Interviewer: The starting design is an antibody Fv against a RelE/ParE family toxin of a type II toxin-antitoxin system, from Pseudomonadota.

Target: MKQVEWSEEARTEIREIIEHIASDNPYAADRVEKRIHGAISRLRYFNSGRLGRVEGTFEKLVPKTNYIIAYSLRRSKVFILHIIHAARNWPKGRWPD

Starting design: VH: EVQLVQSGAEVKKPGESLKISCKGSGYSDTYLNIGWVRQMPGKGLEWMGIIHPWFDITRYSPSFQGQVTISADKSITTAYLQWSSLKASDTAMYYCARLEFIGQKLYLYWGQGTLVTVSS VL: DIVMTQTPLSSPVTLGQPASISCRSSQSLVLSNGTNILSWLQQRPGQPPRLLIYKASDRASGVPDRFSGSGAGTDFTLKISRVEAEDVGVYYCMQLRKKPYTFGGGTKVEIK

The two are predicted to dock like this:
Amino acid sequence: MKQVEWSEEARTEIREIIEHIASDNPYAADRVEKRIHGAISRLRYFNSGRLGRVEGTFEKLVPKTNYIIAYSLRRSKVFILHIIHAARNWPKGRWPD
Amino acid sequence: EVQLVQSGAEVKKPGESLKISCKGSGYSDTYLNIGWVRQMPGKGLEWMGIIHPWFDITRYSPSFQGQVTISADKSITTAYLQWSSLKASDTAMYYCARLEFIGQKLYLYWGQGTLVTVSS
Amino acid sequence: DIVMTQTPLSSPVTLGQPASISCRSSQSLVLSNGTNILSWLQQRPGQPPRLLIYKASDRASGVPDRFSGSGAGTDFTLKISRVEAEDVGVYYCMQLRKKPYTFGGGTKVEIK
Repeated sequence: MKQVEWSEEARTEIREIIEHIASDNPYAADRVEKRIHGAISRLRYFNSGRLGRVEGTFEKLVPKTNYIIAYSLRRSKVFILHIIHAARNWPKGRWPD
Repeated sequence: EVQLVQSGAEVKKPGESLKISCKGSGYSDTYLNIGWVRQMPGKGLEWMGIIHPWFDITRYSPSFQGQVTISADKSITTAYLQWSSLKASDTAMYYCARLEFIGQKLYLYWGQGTLVTVSS
Repeated sequence: DIVMTQTPLSSPVTLGQPASISCRSSQSLVLSNGTNILSWLQQRPGQPPRLLIYKASDRASGVPDRFSGSGAGTDFTLKISRVEAEDVGVYYCMQLRKKPYTFGGGTKVEIK
């Protein structure tokens, strides 16, 4: 199974996502947190994502949420590049700002 | 059942460092939210802070920000509370707690407590 | 920070008689869906705290029905319909609505 590494951007994004949801509903924040964790954990064993909009990357919609994990794969690693809300405008070939 | 086992009682002098632990039993992925709570002798409960180890999110209560360090080691399902320089006013019982918000229920599990005594 | 204020500080009670504990928060604990994020804890002598009530009125698993919670917004009450010897201890309200989480000052229940 692969090791997970996080970009600085992805760490910031997950922190902001969880804190935003928690300010409204701590039960919802806990649910989303666990679903993202579960999706990333499964990527260590099986690449279930689709080809990403950015060349060389993959994307996985986190089940039962509106969040997409953008990542790349290496021999022994899953590198988490971004965690982005699916409803945001995505420029072709690059990440939302 | 989820069990939280804390390190044993400590007797320390002012100025010494200390790191106490809270080890969970069960599955490692059940340790998403670990908090630390202080209870000074004869006093009430105070949240010190909370850690989400998997995402590396730590939030301190303002009066404890900069006073202690909360950390975790996911590989051994252990959370830590540490001081770089103890004061006599740090004498207290320290509890770890695990919070889960599942299916509209709250689950709140407590460690047995670690008594820290700081005196000359 | 949300300040939690409990009254009374001490509640000596005759066995079998009711006890009532009040908790007031400095801010509303209501979610947009109407749920109040207020919990009650019991701490028996020499023991860690124990969850009794969450969401203002829902009993935690294994909590006897003589414990009931009520209230909304900023004003909450824990009632023990008939106090038993095992109910001796300190009771805390706790809010999990907004970080940092905060406790009330505690109410000591004792048998007189």

How does it sit?

Designer: Every structure and binding outcome here is computed rather than measured. Numbering is sequential along each chain; binder residues are marked heavy or light, and the rest are the target's.

The site is mostly helical. In CDR-H2, heavy Trp54, Phe55 and Ile57 cover a patch including Trp6, Ile14, Ile18 and His37, while heavy Arg59 pairs with Glu19. Heavy Phe101 and the light chain meet the stretch from Ser23 to Asp30. This design is the reference until another beats it.

Interviewer: In CDR-H3, heavy Glu100 has no lasting contact and heavy Lys105 grazes Tyr27. Does heavy E100D/K105S make the binder less effective?

Designer: No, it is predicted to be about equally effective, so the reference stays. The aspartate finds no partner and the serine still grazes Tyr27, suggesting both positions are peripheral.

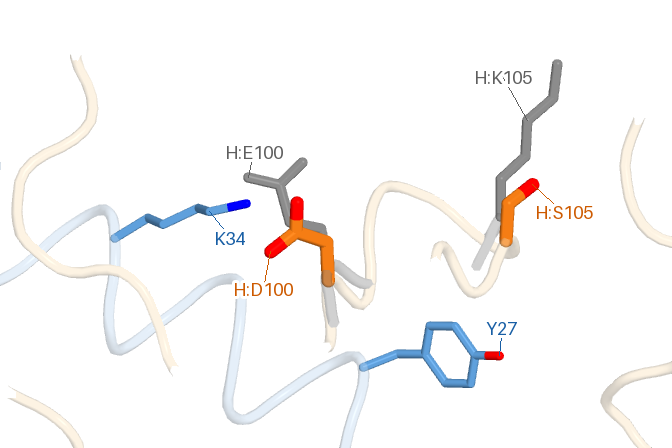
Heavy E100D/K105S near target Tyr27 and Lys34, with old side chains gray, new ones orange and target residues blue. The close-ups each come from a single predicted structure, whose polar contacts are dashed; some don't hold up in repeat predictions, and the text doesn't count them.

Interviewer: Heavy Phe55 rests against Trp6, Ile14, Glu33, Ile36 and His37. What would you expect from heavy F55E?

Designer: Expect weaker binding, likely. Glutamate keeps Trp6 and Ile14 and hydrogen-bonds to His37, but loses Ile36. A negative charge probably fits poorly in a greasy patch beside Glu33.

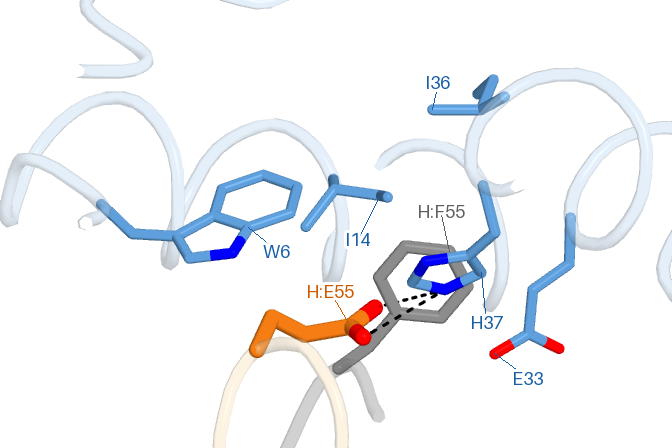
Heavy F55E among target Trp6, Ile14, Glu33, Ile36 and His37.

Interviewer: In CDR-H2, heavy His52 just brushes Glu33, and heavy Pro53 has no stable contact. Would I regret ordering heavy H52R/P53I?

Designer: No, predicted binding improves greatly, and this becomes the reference. Arginine lies against Ile18 and Glu33 and forms salt bridges with Asp30 and Glu33. Its reach plausibly helps, though the isoleucine, without contacting the target, could affect the loop's shape.

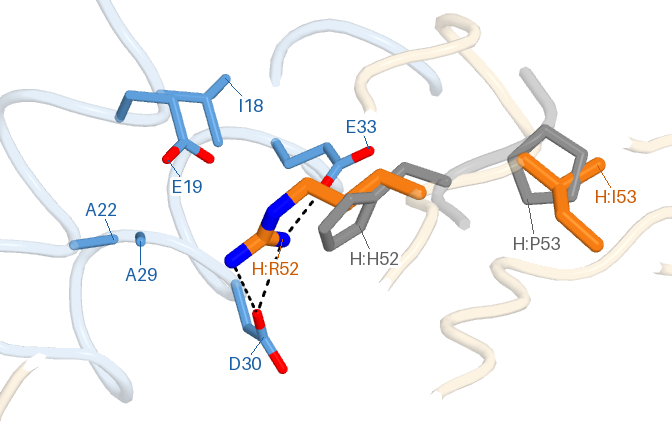
Heavy H52R/P53I near target Ile18, Asp30 and Glu33.

Interviewer: Beside that arginine, heavy Trp54 touches Lys34 and hydrogen-bonds to His37. Does heavy R52H/W54H weaken binding?

Designer: Yes, predicted binding is far weaker. Heavy His52 reaches only Glu33, and heavy His54 only leans on His37. Lost packing and salt bridges may both contribute.

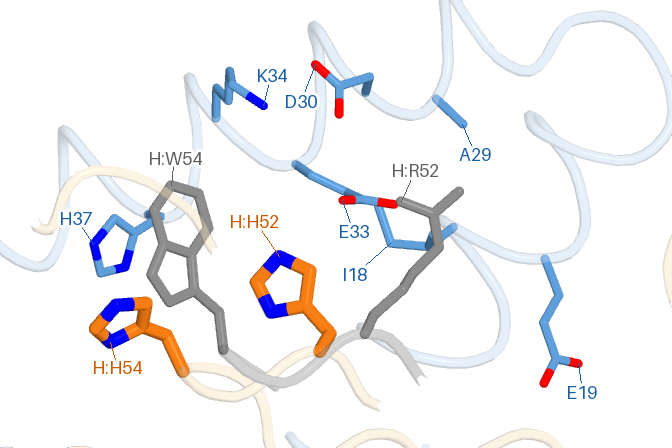
Heavy R52H/W54H near target Ile18, Asp30, Glu33, Lys34 and His37.

Interviewer: Heavy Phe55 fills its patch, while light Arg97 in CDR-L3 hydrogen-bonds to the backbone of Ser23 and Asp24. What should I expect from heavy F55L with light R97D?

Designer: Probably weaker binding, by the prediction. Leucine gains Ile18 but gives up Trp6, Ile36 and His37, and the aspartate holds nothing. Either loss could be responsible.

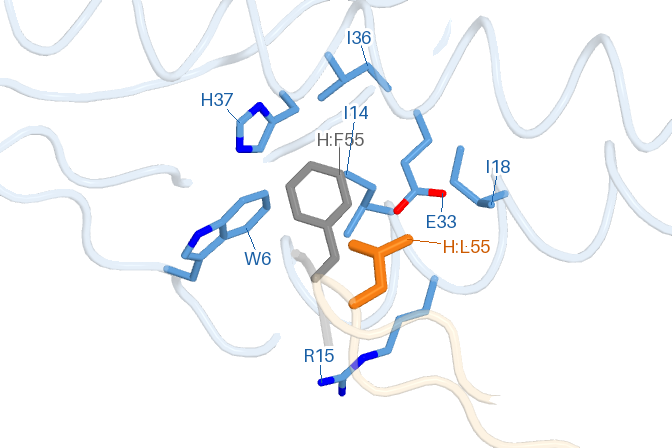
Heavy F55L among target Trp6, Ile14, Ile18, Ile36 and His37.

Interviewer: Light Ile37 in CDR-L1 sits against Tyr27. Is light I37L an order I'd regret?

Designer: No, modelled binding improves, and the replacement joins the reference. Leucine sits against Pro26 instead. Its different branching may suit that surface, though the swapped contact alone doesn't explain the gain.

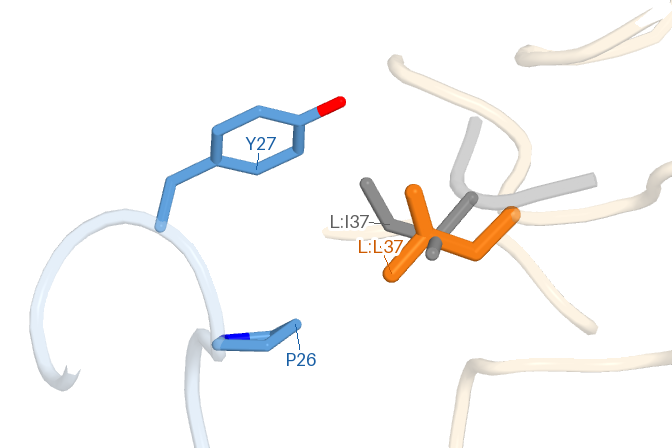
Light I37L beside target Pro26 and Tyr27.

Interviewer: Heavy Phe55 now also reaches Ile40, and heavy Phe101 in CDR-H3 covers Pro26, Tyr27 and Asp30. Does heavy F55P/F101Y make the binder less effective?

Designer: Yes, far less, as modelled. Proline loses Glu33, Ile36, His37 and Ile40; tyrosine keeps the packing but drops a backbone hydrogen bond to Asp30. The binder shifts, and heavy Arg52 and Ile57 leave Ile18. I suspect the small, rigid proline, but the replacements aren't separated.

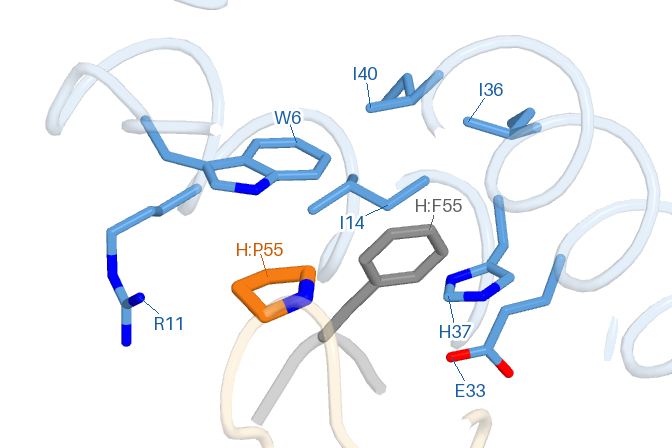
Heavy F55P among target Trp6, Ile14, Ile36, His37 and Ile40.

Interviewer: Heavy Arg52 lies against Ile18 and pairs with Asp30 and Glu33. What would you expect from heavy R52Y?

Designer: Expect roughly unchanged binding, so arginine stays. Tyrosine keeps the packing against Ile18 and Glu33 without salt bridges, suggesting reach matters more than charge. New bonds from heavy Asp29 to His37, Ser41 and Arg44 may also compensate.

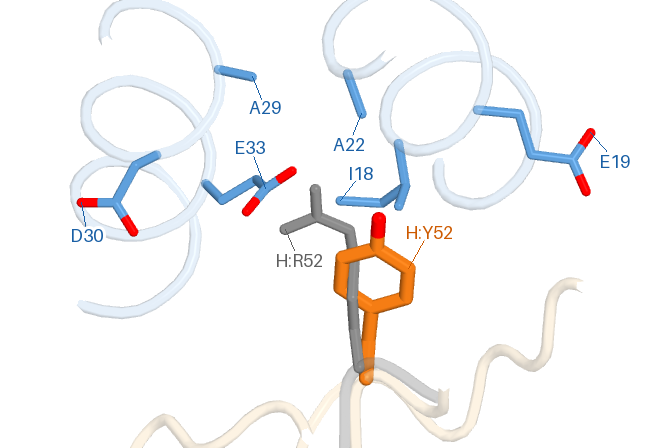
Heavy R52Y near target Ile18, Asp30 and Glu33.

Interviewer: Heavy Trp54 contacts Glu33, Lys34 and His37, and heavy Ile102 in CDR-H3 touches Lys34. Would I regret heavy W54F/I102P?

Designer: Not really; predicted binding is about level, and the reference stands. Phenylalanine loses the hydrogen bond to His37 but packs against it and Ile40, while proline skims Asp30 and Lys34. Another sizeable aromatic ring seems adequate here.

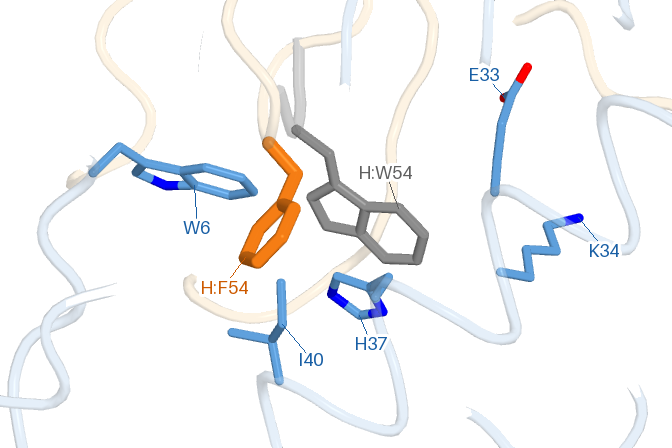
Heavy W54F near target Glu33, Lys34, His37 and Ile40.

Interviewer: Heavy Tyr31 in CDR-H1 leans on Glu33 and Lys34, and heavy Asp56 in CDR-H2 now has no persistent contact. Does heavy Y31N/D56N weaken binding?

Designer: No, it is predicted to bind better and becomes the reference. Heavy Asn31 hydrogen-bonds to Glu33 and the backbone of Asp30, and heavy Asp29 gains a backbone bond to Lys34. A small amide may suit this polar face. Heavy Asn56 has no partner, but removing a negative charge could help too.

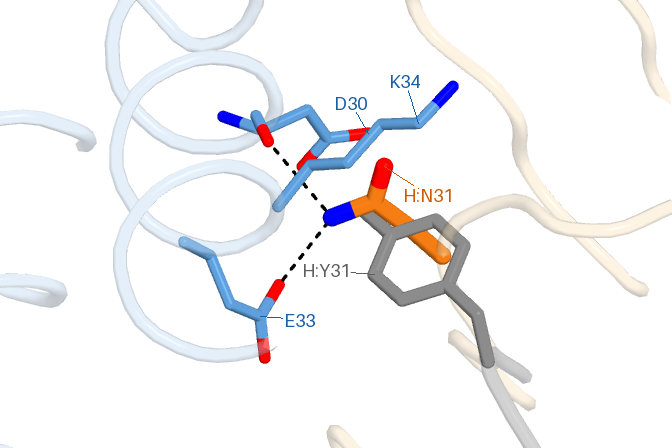
Heavy Y31N beside target Asp30, Glu33 and Lys34.

Interviewer: Heavy Arg52, still against Ile18, now pairs with Glu19, Asp30 and Glu33. What should I expect from heavy R52H alone?

Designer: Expect much weaker binding. Histidine makes just a hydrogen bond to Glu33. This isolates the position: histidine seems too short to supply either arginine's salt bridges or the Ile18 packing that arginine and tyrosine share.

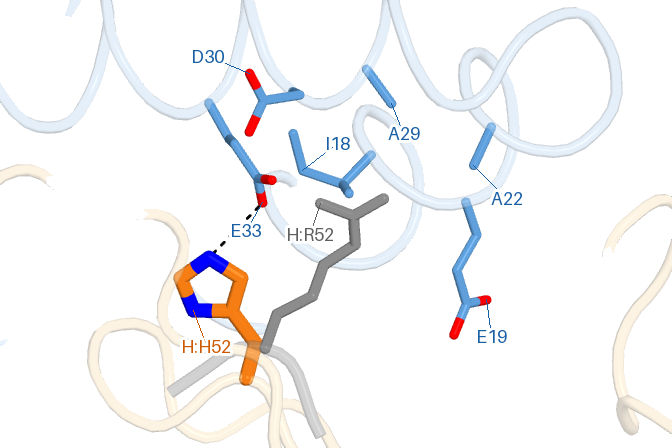
Heavy R52H near target Ile18, Glu19, Asp30 and Glu33.

Interviewer: Heavy Asn31 bonds to Asp30 and Glu33, and heavy Trp54 spans Glu33, Lys34 and His37. Would I regret ordering heavy N31K/W54Q?

Designer: Probably; computed binding gets far worse. Lysine hardly meets Asp30, and glutamine holds only His37. Losing fitted hydrogen bonds and a broad ring together is the likely cost.

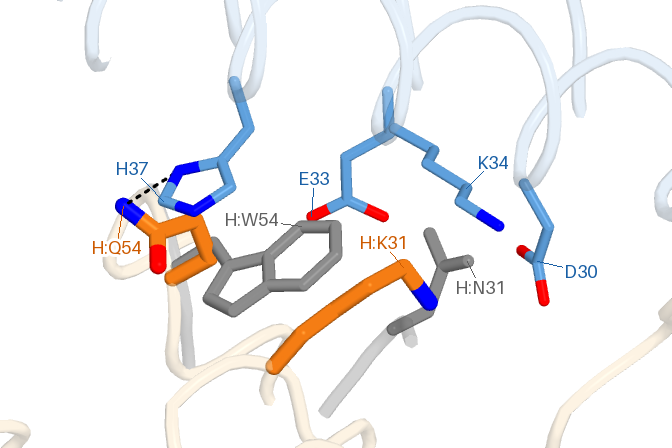
Heavy N31K/W54Q near target Asp30, Glu33, Lys34 and His37.

Interviewer: Heavy Phe55 occupies its usual patch, and light Lys99 in CDR-L3 forms a salt bridge with Glu19. Does heavy F55M with light K99Y make the binder less effective?

Designer: No, about equally effective in the prediction, so the reference holds. Methionine keeps Trp6 and Ile14, tyrosine settles against Ala22 and Pro26, and the binder moves, bringing heavy Trp54 onto Trp6 and Ile14. Gains may offset losses, so methionine alone isn't shown to be harmless.

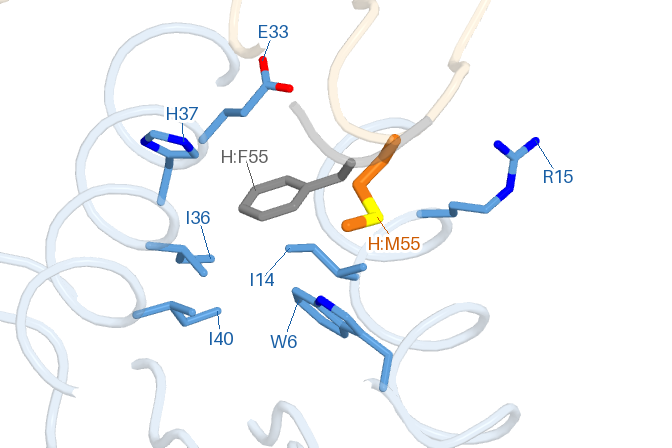
Heavy F55M among target Trp6, Ile14, Arg15, Ile36 and His37.

Interviewer: Heavy Glu100 now grazes Asp30. What would you expect from heavy E100I?

Designer: Expect little change in binding, with the same reference. Isoleucine also only grazes Asp30, probably too lightly for charge to matter.

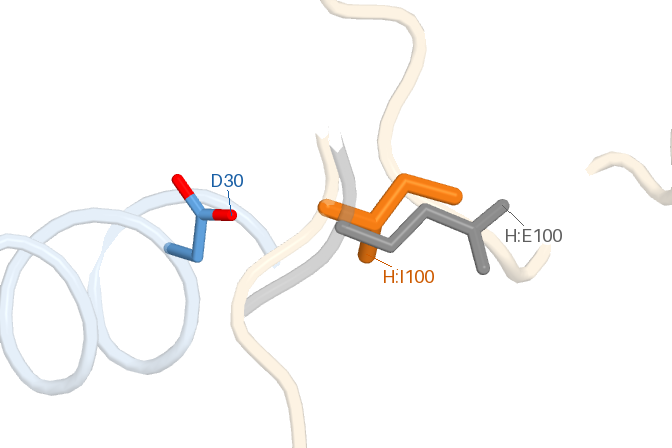
Heavy E100I beside target Asp30.

Interviewer: Heavy Arg52 holds Ile18 and three acidic residues, while heavy Ile102 now just brushes Tyr27. Is heavy R52N/I102R something I'd regret?

Designer: Probably; predicted binding gets worse. Asparagine only hydrogen-bonds to Glu33, and the new arginine lands near the similarly charged Lys34. Shorter reach and repulsion could each contribute.

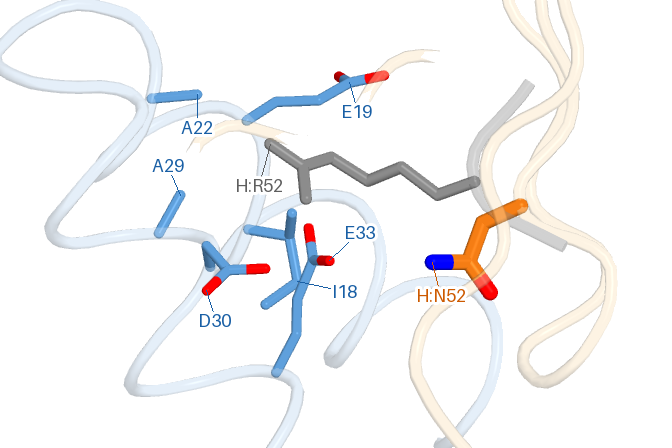
Heavy R52N near target Ile18, Glu19, Asp30 and Glu33.

Interviewer: Which design comes out best?

Designer: The one carrying heavy Y31N/H52R/P53I/D56N and light I37L. It is predicted to bind far better than the start, with a confidently modelled interface.

Its sequence: VH: EVQLVQSGAEVKKPGESLKISCKGSGYSDTNLNIGWVRQMPGKGLEWMGIIRIWFNITRYSPSFQGQVTISADKSITTAYLQWSSLKASDTAMYYCARLEFIGQKLYLYWGQGTLVTVSS VL: DIVMTQTPLSSPVTLGQPASISCRSSQSLVLSNGTNLLSWLQQRPGQPPRLLIYKASDRASGVPDRFSGSGAGTDFTLKISRVEAEDVGVYYCMQLRKKPYTFGGGTKVEIK

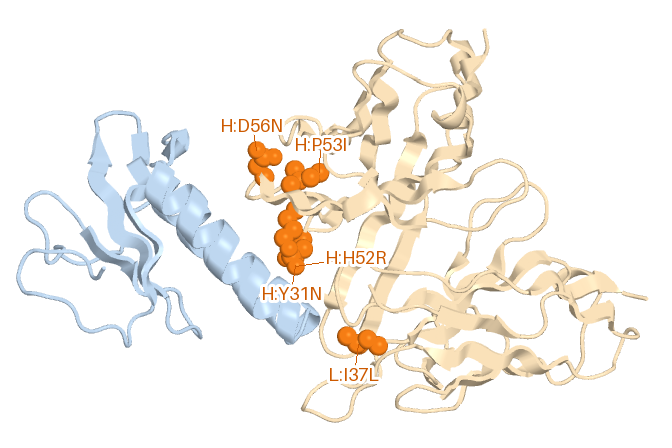
The final complex, with the target pale blue, the binder pale orange and side chains that differ from the start as orange spheres.

Interviewer: What does this target want from a binder?

Designer: The predictions favor an interface centred on CDR-H2. Heavy position 52 needs reach to Ile18 and Glu33, from arginine or tyrosine. Heavy 54 suits a large aromatic against His37, and heavy 55 a phenylalanine across the hydrophobic patch. Around that core, they favor leucine at light 37 against Pro26 and, less certainly, asparagine at heavy 31 bonding to Asp30 and Glu33. Heavy Phe101 covers Pro26 and Tyr27, whereas heavy 100 and 105 appear tolerant.

They argue against short side chains at heavy 52 and negative charge at heavy 55. From paired replacements, they also caution against proline at heavy 55, smaller polar residues at heavy 54 and positive charge beside Lys34.